Biochemist: The target is a bacterial GH16 domain-containing protein, possibly just one domain of it.

Target sequence: MRRTLFASLVLAVAGCSSSSTEAPARTLVWSDEFNGPAGQIADASSWSFDVGEDWGNAQLEYTTDRASNASLDGSGNLVITARRESFRGRQFTSARLITKGKRAFQYGRIEGRMKLPRGRGMWPAFWMLGADFPVTPWPAAGEIDIMEYRGQEPSTVVGSLHGPGYSGGAARSRSKTLTAARLDNSFHVYAVEWTPEKIEHFIDGELYFTTTKADLPGPWVFDKPFFLLLNLAVGGNFVGAPDDITTFPQQLTVDWVRVYEATP

Starting minibinder, 76 residues: SLYNKLLKIIKEMKNMNKEEFEKAYKAMMKLLSKLQYYIEKYNRKTIGGLSAEEVNELYRELYKVKKEYEKKQKEK

Folding the sequences together gives this model.
């Protein structure tokens, strides 16, 4: 009885050497789970507010440092709220949060779980810039767009890379349209896998976009530390202005951001 | 045109020695980045007669020249 069971276990264990081909477990480097009381601003040890109006792209919002534009909801989310209100010469307010000078990463898996706003003119983004910006000017600093979205295209995510020779309207870019889901009514996970040789974009664990050095008509600039950005823009060249159907306030709701080590 | 002048400078960089090439490459990358950033930030059609797409084209030519230069240096 013991020998028969042991011989069966040995045979199963000997066969298990093939199971060592499973992907290695990822080590968490950093996360923000956005836990804390309702109304609290994002953790200042990790995040800063980018306050102003001069973000380019013909964007319409003024980004503020007010809790009414970015704060925790008490349910484990960061909520960035775009509001129709007159503020310092703009007709819309919102927020832009950055980790510059506080958290920077080079390579790894960068993920965010979020629910996107609704309506034409809503332009949420989860993205990265070279940590040497502005000493290295854009686009040479490099930009990794993990998620961009047009509120009028509620089932479509866009992933992009910007660098010298492939920036702005010429960005290395790909969209993914979900056939049976919307991005504005449920949480989804947006991710990149970033290694020295490639960047891969994912939605809900599905790879939809791969970029290697050979795919670019210019230099690879994704070989240095980058910082994180989260914002909700209103209008601009990518999305156009809000129309009469778009209601306000609108929200980018972020459950968490997580960064894992790159797989060797 | 400024495009043609910059393109000519970029193409002539192939004749530089290694130290001159590296300095010129770095300076041109910085110049084109500043132009691109200003065009996009201020939502301009052009700066100095250069469009955003023309700046991207100059970058791509600069990159092509750099790759050709590096190949030529390895063959020596």
């Amino acid at each position: 009885m013991r020998r028969t069971l042991f011989a069966s276990l040995v045979l199963a264990v000997a066969g298990c050497s093939s199971s060592s081909t499973e992907a290695p477990a990822r080590t968490l480097v950093w996360s923000d789970e956005f836990n804390g009381p309702a109304g609290q601003i994002a953790d200042a040890s990790s995040w800063s507010f980018d306050v102003g109006e001069d973000w380019g792209n013909a964007q319409l919002e003024y980004t503020t440092d007010r809790a009414s534009n970015a704060s925790l909801d008490g349910s484990g989310n960061l909520v960035i709220t775009a509001r129709r209100e007159s503020f310092r010469g703009r007709q819309f307010t919102s927020a832009r949060l950055i980790t510059k000078g506080k958290r920077a990463f080079q390579y790894g898996r960068i993920e965010g779980r979020m629910k996107l706003p609704r309506g034409r003119g809503m332009w949420p983004a989860f993205w990265m810039l070279g940590a040497d910006f502005p000493v290295t000017p854009w686009p040479a600093a490099g930009e990794i767009d993990i998620m961009e979205y047009r509120g009028q295209e509620p089932s479509t995510v866009v992933g992009s890379l910007h660098g010298p020779g492939y920036s702005g309207g010429a960005a290395r870019s790909r969209s993914k349209t979900l056939t049976a889901a919307r991005l504005d009514n449920s949480f989804h996970v947006y991710a990149v896998e970033w290694t020295p040789e490639k960047i891969e974009h994912f939605i809900d664990g599905e790879l939809y976009f791969t970029t290697t050095k050979a795919d670019l008509p210019g230099p690879w600039v994704f070989d240095k530390p980058f910082f994180l950005l989260l914002n909700l823009a209103v209008g601009g060249n990518f999305v156009g202005a809000p129309d009469d159907i778009t209601t306000f306030p609108q929200q980018l709701t972020v459950d968490w951001v997580r960064v894992y080590e790159a797989t060797p | 045109s400024l495009y043609n002048k910059l393109l000519k400078i970029i193409k002539e960089m192939k004749n530089m020695n290694k130290e001159e090439f590296e300095k010129a490459y770095k300076a041109m990358m910085k110049l084109l980045s500043k132009l691109q950033y200003y065009i996009e930030k201020y939502n301009r059609k052009t700066i100095g007669g250069l469009s955003a797409e023309e700046v991207n084209e100059l970058y791509r030519e600069l990159y092509k020249v750099k790759k050709e230069y590096e190949k030529k240096q390895k063959e020596k």

Where does the binder sit?

Structural biologist: Its helices 2 and 3 lie against a site made mostly of loops, including target stretches P137 to A140, P164 to S167 and L216 to P219. All structures and outcomes here come from computation, not from experiment.

Biochemist: Each trial alters the best binder so far, the reference. In helix 2, M29 rests on target P164. Does M29F weaken or strengthen the association?

Structural biologist: Neither, in the prediction, so M29 stays. F29 also reaches target A140 and P219, but binder Y59 loses target P139, perhaps offsetting that.

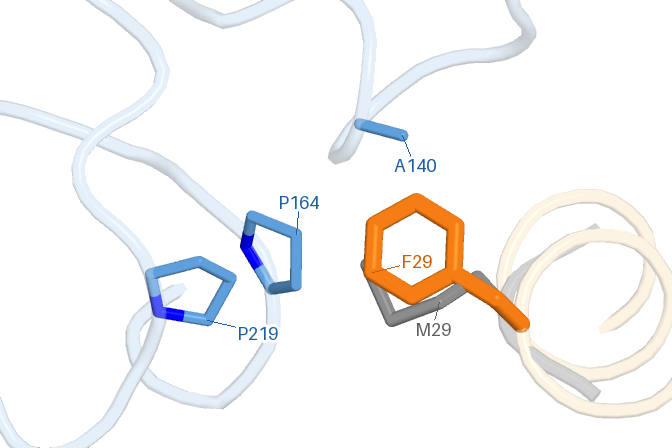
M29F beside target A140, P164 and P219, with the old side chain gray, the new one orange and target residues blue. The close-ups each come from a single predicted structure, whose polar contacts are dashed; some don't hold up in repeat predictions, and the text doesn't count them.

Biochemist: In helix 3, R60 hydrogen-bonds to the target's G165 backbone and lies against G165 and P217. How does R60P fare?

Structural biologist: Far worse, with no reliable placement predicted. Proline cannot replace arginine's hydrogen bond and probably distorts the helix.

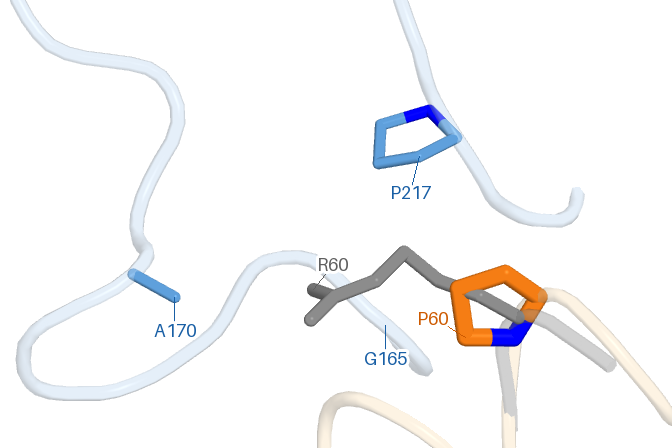
R60P with target G165, A170 and P217.

Biochemist: Y42, in helix 2, has no consistent target contact. Say what Y42R does to the interaction.

Structural biologist: Nothing notable is predicted, so the reference stands. R42 grazes target D54 and binder K41 gains target W138, while binder N43 loses its hydrogen bond to target N237.

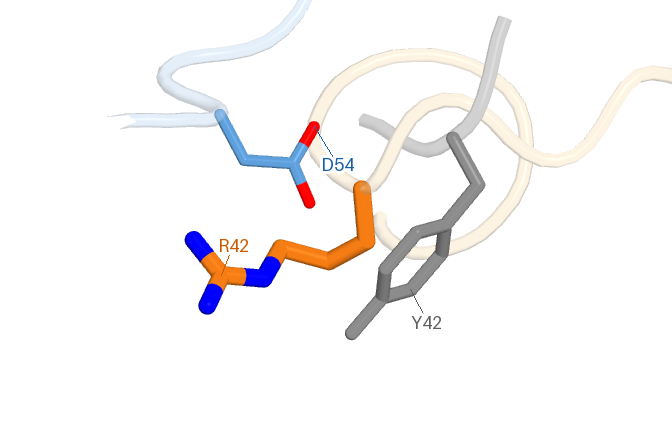
Y42R with target D54.

Biochemist: K41 in helix 2 touches target D54, and Y63 in helix 3 covers target P217, G218 and P219. Do K41S, Y42G and Y63H together weaken or strengthen the association?

Structural biologist: Neither, as modelled, and none is kept. S41 brushes target G56 and N57, G42 makes no lasting contact, and H63 retains target G218 and P219. Binder Y37 loses target F133.

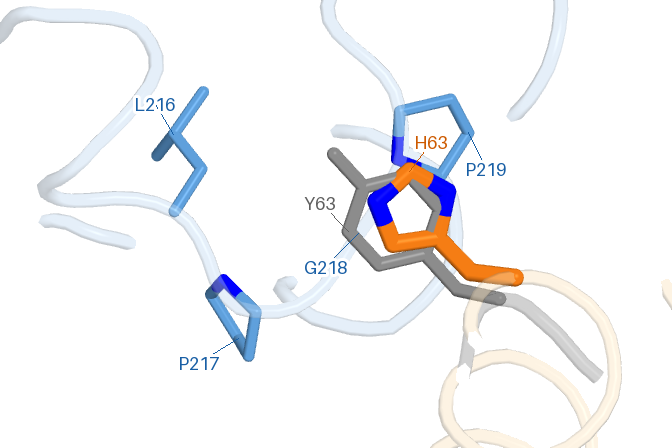
Y63H with target L216, P217, G218 and P219.

Biochemist: In helix 2, Q36 contacts target W138 and P139 and hydrogen-bonds to S167, while E40 rests on target W138. How do Q36A and E40A fare combined with M29F?

Structural biologist: Better, by prediction, and this becomes the reference. F29 meets target A140 and P164, A36 keeps target P139, and A40 keeps target W138. Binder Y37 gains target P137 and a backbone-to-backbone hydrogen bond with W138, though binder S33 and Y59 lose their packing on target P137 and P139, respectively. Smaller side chains may let the helix settle closer, but neither alanine is tested alone.

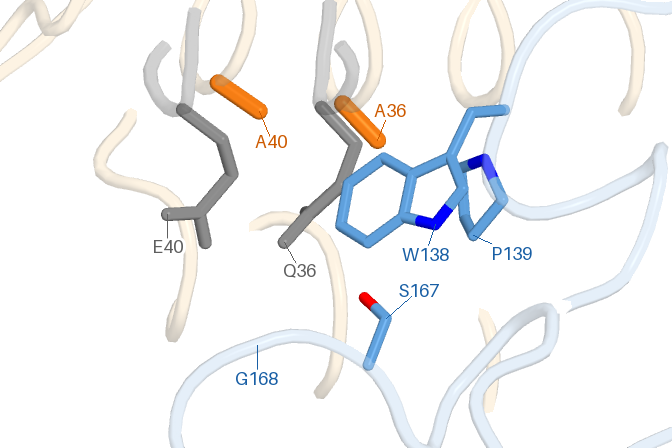
Q36A and E40A with target W138, P139 and S167.

Biochemist: N56, in helix 3, touches target G165 and hydrogen-bonds to the backbone and side chain of S167. What does N56D do?

Structural biologist: It loosens the predicted interaction and is dropped. D56 keeps those contacts and adds a bond to the target's G165 backbone, so contacts don't explain it. Burying a negative charge may be costly.

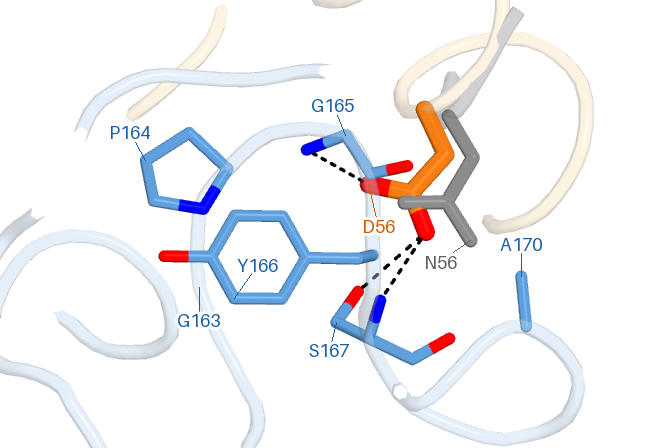
N56D with target G165, Y166 and S167.

Biochemist: S33 in helix 2 skims target P137 to A140, loop residue N43 bonds to target N237, and Y63 covers target P217 to P219. Do S33F, N43K and Y63W together weaken or strengthen the association?

Structural biologist: They weaken it greatly in the prediction, leaving no dependable binding mode, and are discarded. Added bulk may crowd the interface, but no single substitution can be blamed.

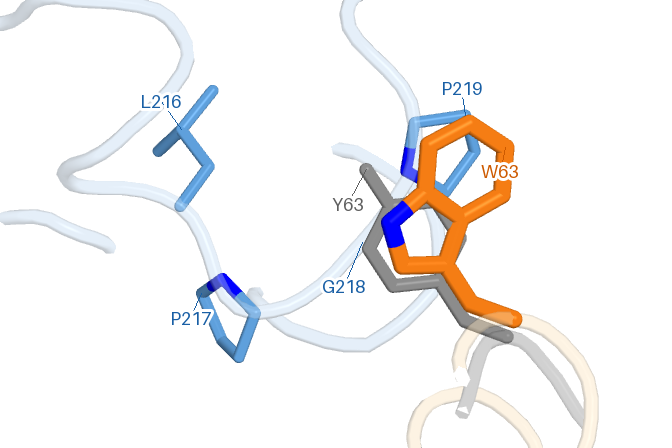
Y63W with target L216 to P219.

Biochemist: Starting from that same lightly touching serine, how does S33N fare?

Structural biologist: It is predicted to fare better and joins the reference. N33 hydrogen-bonds to the target backbone at P137 and A140 and sits against A140, although binder Y37 loses its backbone bond to target W138. Asparagine's amide apparently reaches backbone groups that serine cannot.

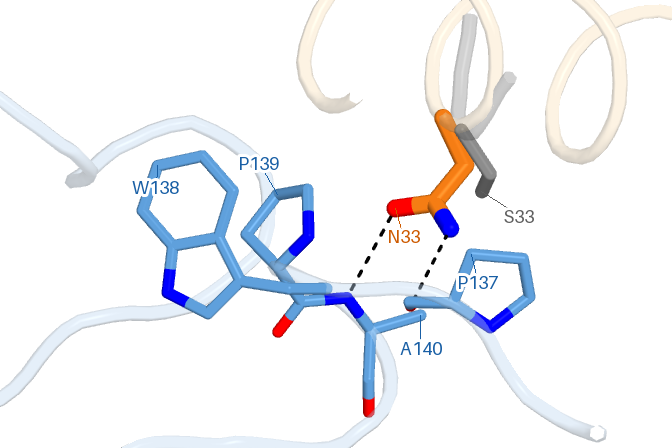
S33N with target P137 to A140.

Biochemist: Say what N33I, replacing that backbone-bonded amide, does to the interaction.

Structural biologist: It loosens the modelled interaction sharply, so N33 stays. I33 touches target P137, P139, A140 and P164, but its side chain cannot hydrogen-bond. It probably covers polar backbone groups without satisfying them.

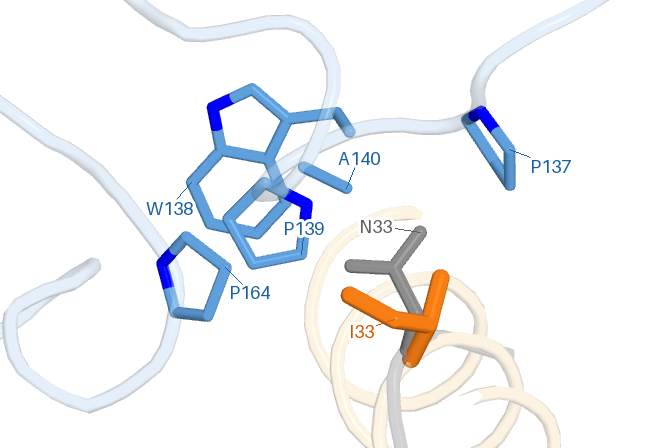
N33I with target P137 to A140 and P164.

Biochemist: F29 lies against target A140 and P164. Does F29Y weaken or strengthen the association?

Structural biologist: Neither, as computed, and F29 remains. Tyrosine has the same partners, so its hydroxyl seems to add little.

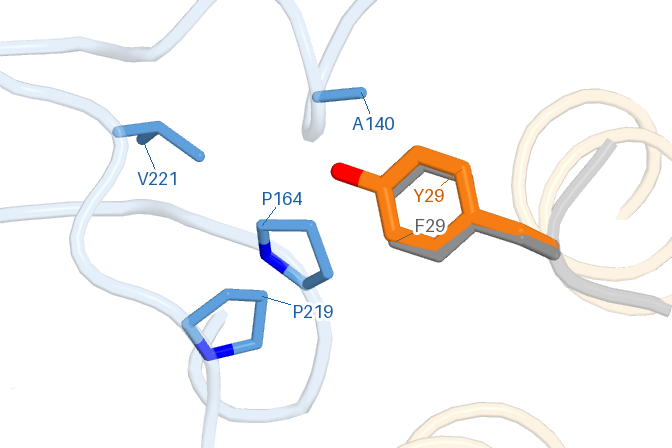
F29Y with target A140, P164, P219 and V221.

Biochemist: N56 now touches target G165 and hydrogen-bonds to Y166 and S167. How does N56R fare?

Structural biologist: Far worse in the prediction, and it is rejected. No convincing complex emerges. Long, charged arginine probably cannot fit where a compact, neutral amide meets the loop.

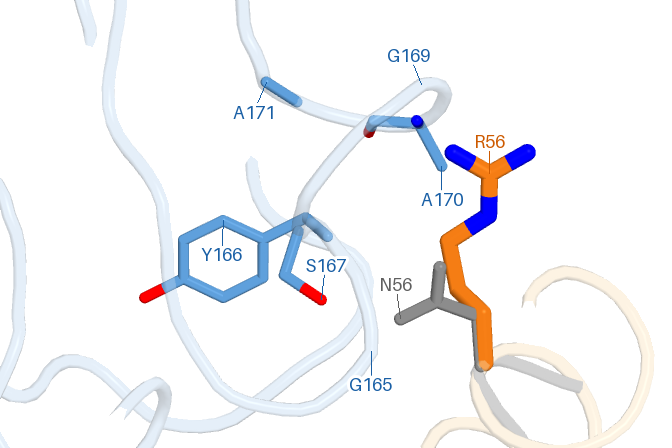
N56R laid onto the earlier design's pose, with target G165, Y166 and S167.

Biochemist: Y59, in helix 3, rests on target P164 and G165. What does Y59F do?

Structural biologist: It tightens the predicted interaction and is carried forward. F59 touches the same residues, so contacts alone don't explain the gain. Perhaps the hydroxyl is partly buried without a good partner, making the plain ring preferable.

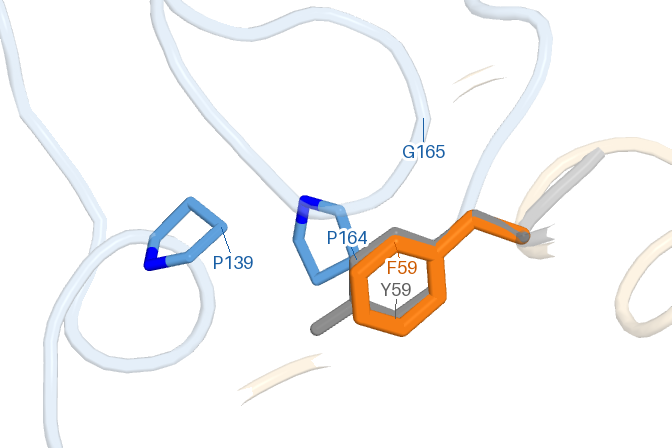
Y59F with target P139, P164 and G165.

Biochemist: Y37 in helix 2 contacts target F133, P137 and W138, K41 grazes target D54 and G56, and N56 bonds to target G165 through S167. Do Y37F, K41M and N56R together weaken or strengthen the association?

Structural biologist: They are predicted to weaken it greatly, and none is kept. The binder has no reliable placement. N56R could suffice, given its effect alone on the previous reference.

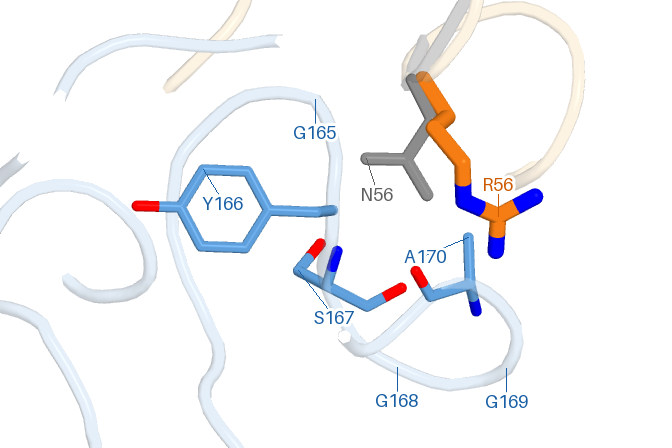
N56R in the combined variant, laid onto the earlier design's pose, with target G165 to A170.

Biochemist: With F59 in place, F29 still touches target A140 and P164. How does F29Y fare now?

Structural biologist: About equally, by prediction, so the reference is unchanged. The contacts persist, suggesting that either ring serves.

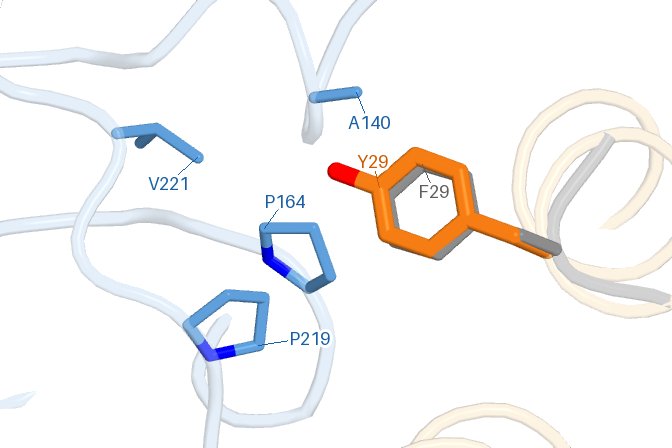
F29Y beside target A140, P164, P219 and V221.

Biochemist: Say what Y37F alone does, where the ring meets target F133, P137 and W138.

Structural biologist: Nothing notable; the modelled interaction holds, and Y37 stays. F37 keeps those partners, so the ring, more than the hydroxyl, seems to suit this aromatic and proline patch.

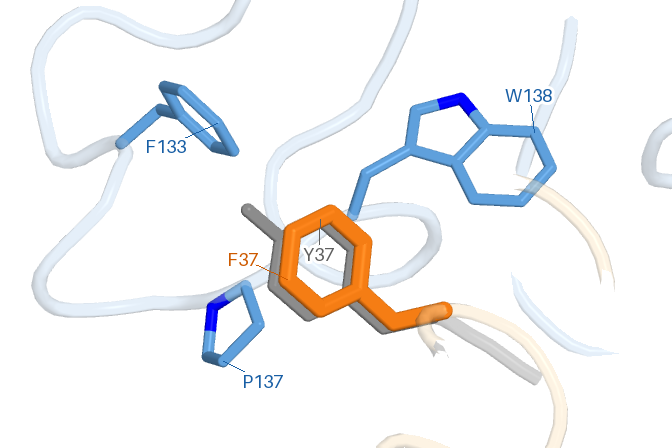
Y37F with target F133, P137 and W138.

Biochemist: F59 sits on target P164 and G165. Does F59R weaken or strengthen the association?

Structural biologist: It weakens the predicted association severely and is dropped. No trustworthy arrangement is found, plausibly because a flexible, charged side chain suits this surface much less than a nonpolar ring.

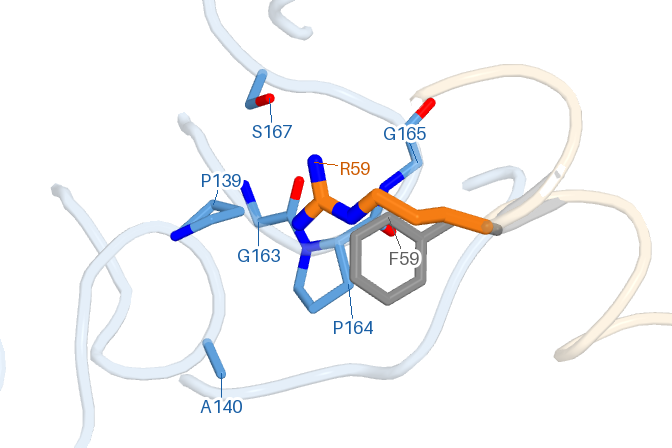
F59R laid onto the earlier design's pose, with target P139, P164 and G165.

Biochemist: N33 bonds to the target backbone at P137 and A140. How does the reversion N33S fare?

Structural biologist: Worse, as computed, so N33 is retained. Serine only skims target P137 to A140, supporting the inference that the amide's hydrogen bonds matter.

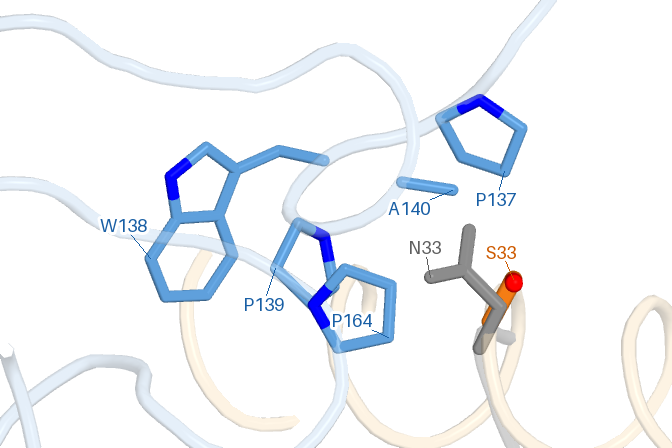
N33S with target P137 to A140 and P164.

Biochemist: R60 still bonds to the target's G165 backbone and touches G165 and P217. What does R60E do?

Structural biologist: It greatly loosens the predicted interaction and is rejected. The binder sits differently, with E60 against target P196. Glutamate, like proline, cannot donate arginine's hydrogen bond, which may help anchor helix 3.

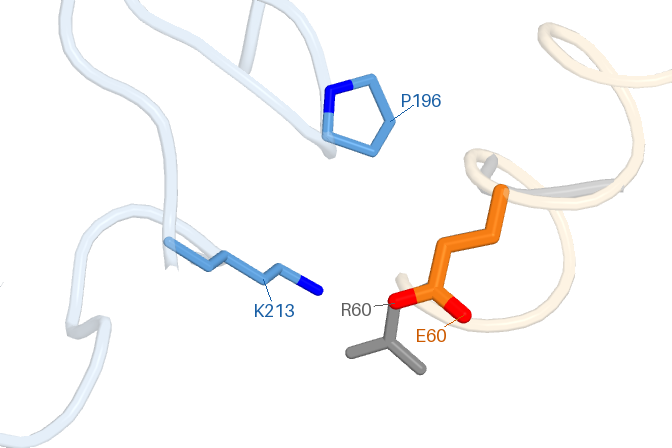
R60E with the old binder laid onto the new pose, beside target P196 and K213.

Biochemist: Which design is best overall?

Structural biologist: The one carrying M29F, S33N, Q36A, E40A and Y59F. It is predicted to be far better than the start, with a confidently modelled interface.

Its sequence: SLYNKLLKIIKEMKNMNKEEFEKAYKAMFKLLNKLAYYIAKYNRKTIGGLSAEEVNELFRELYKVKKEYEKKQKEK

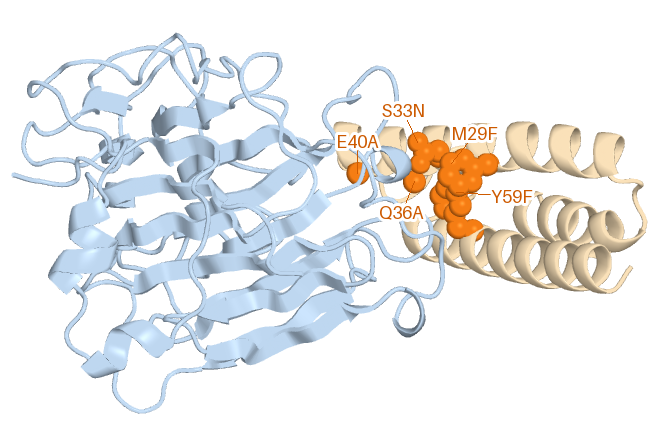
The final complex, with the target pale blue, the binder pale orange and side chains that differ from the start as orange spheres.

Biochemist: What does this target want from a binder?

Structural biologist: The predictions favor rings against its proline-rich surface and neutral amides bonding to its backbone. Binder positions 29 and 37 accept phenylalanine or tyrosine, while 59 prefers phenylalanine over target P164 and G165. Asparagine suits 33, against target P137 and A140, and 56, against target G165 to S167. Arginine suits 60, spanning target G165 and P217.

Alanines at binder 36 and 40 are favored as a set with F29. Binder Y63 and N43 complete the interface, though neither is tested alone, and positions 41 and 42 appear tolerant. The predictions argue against isoleucine or serine at 33, either charge at 56, arginine at 59, and proline or glutamate at 60.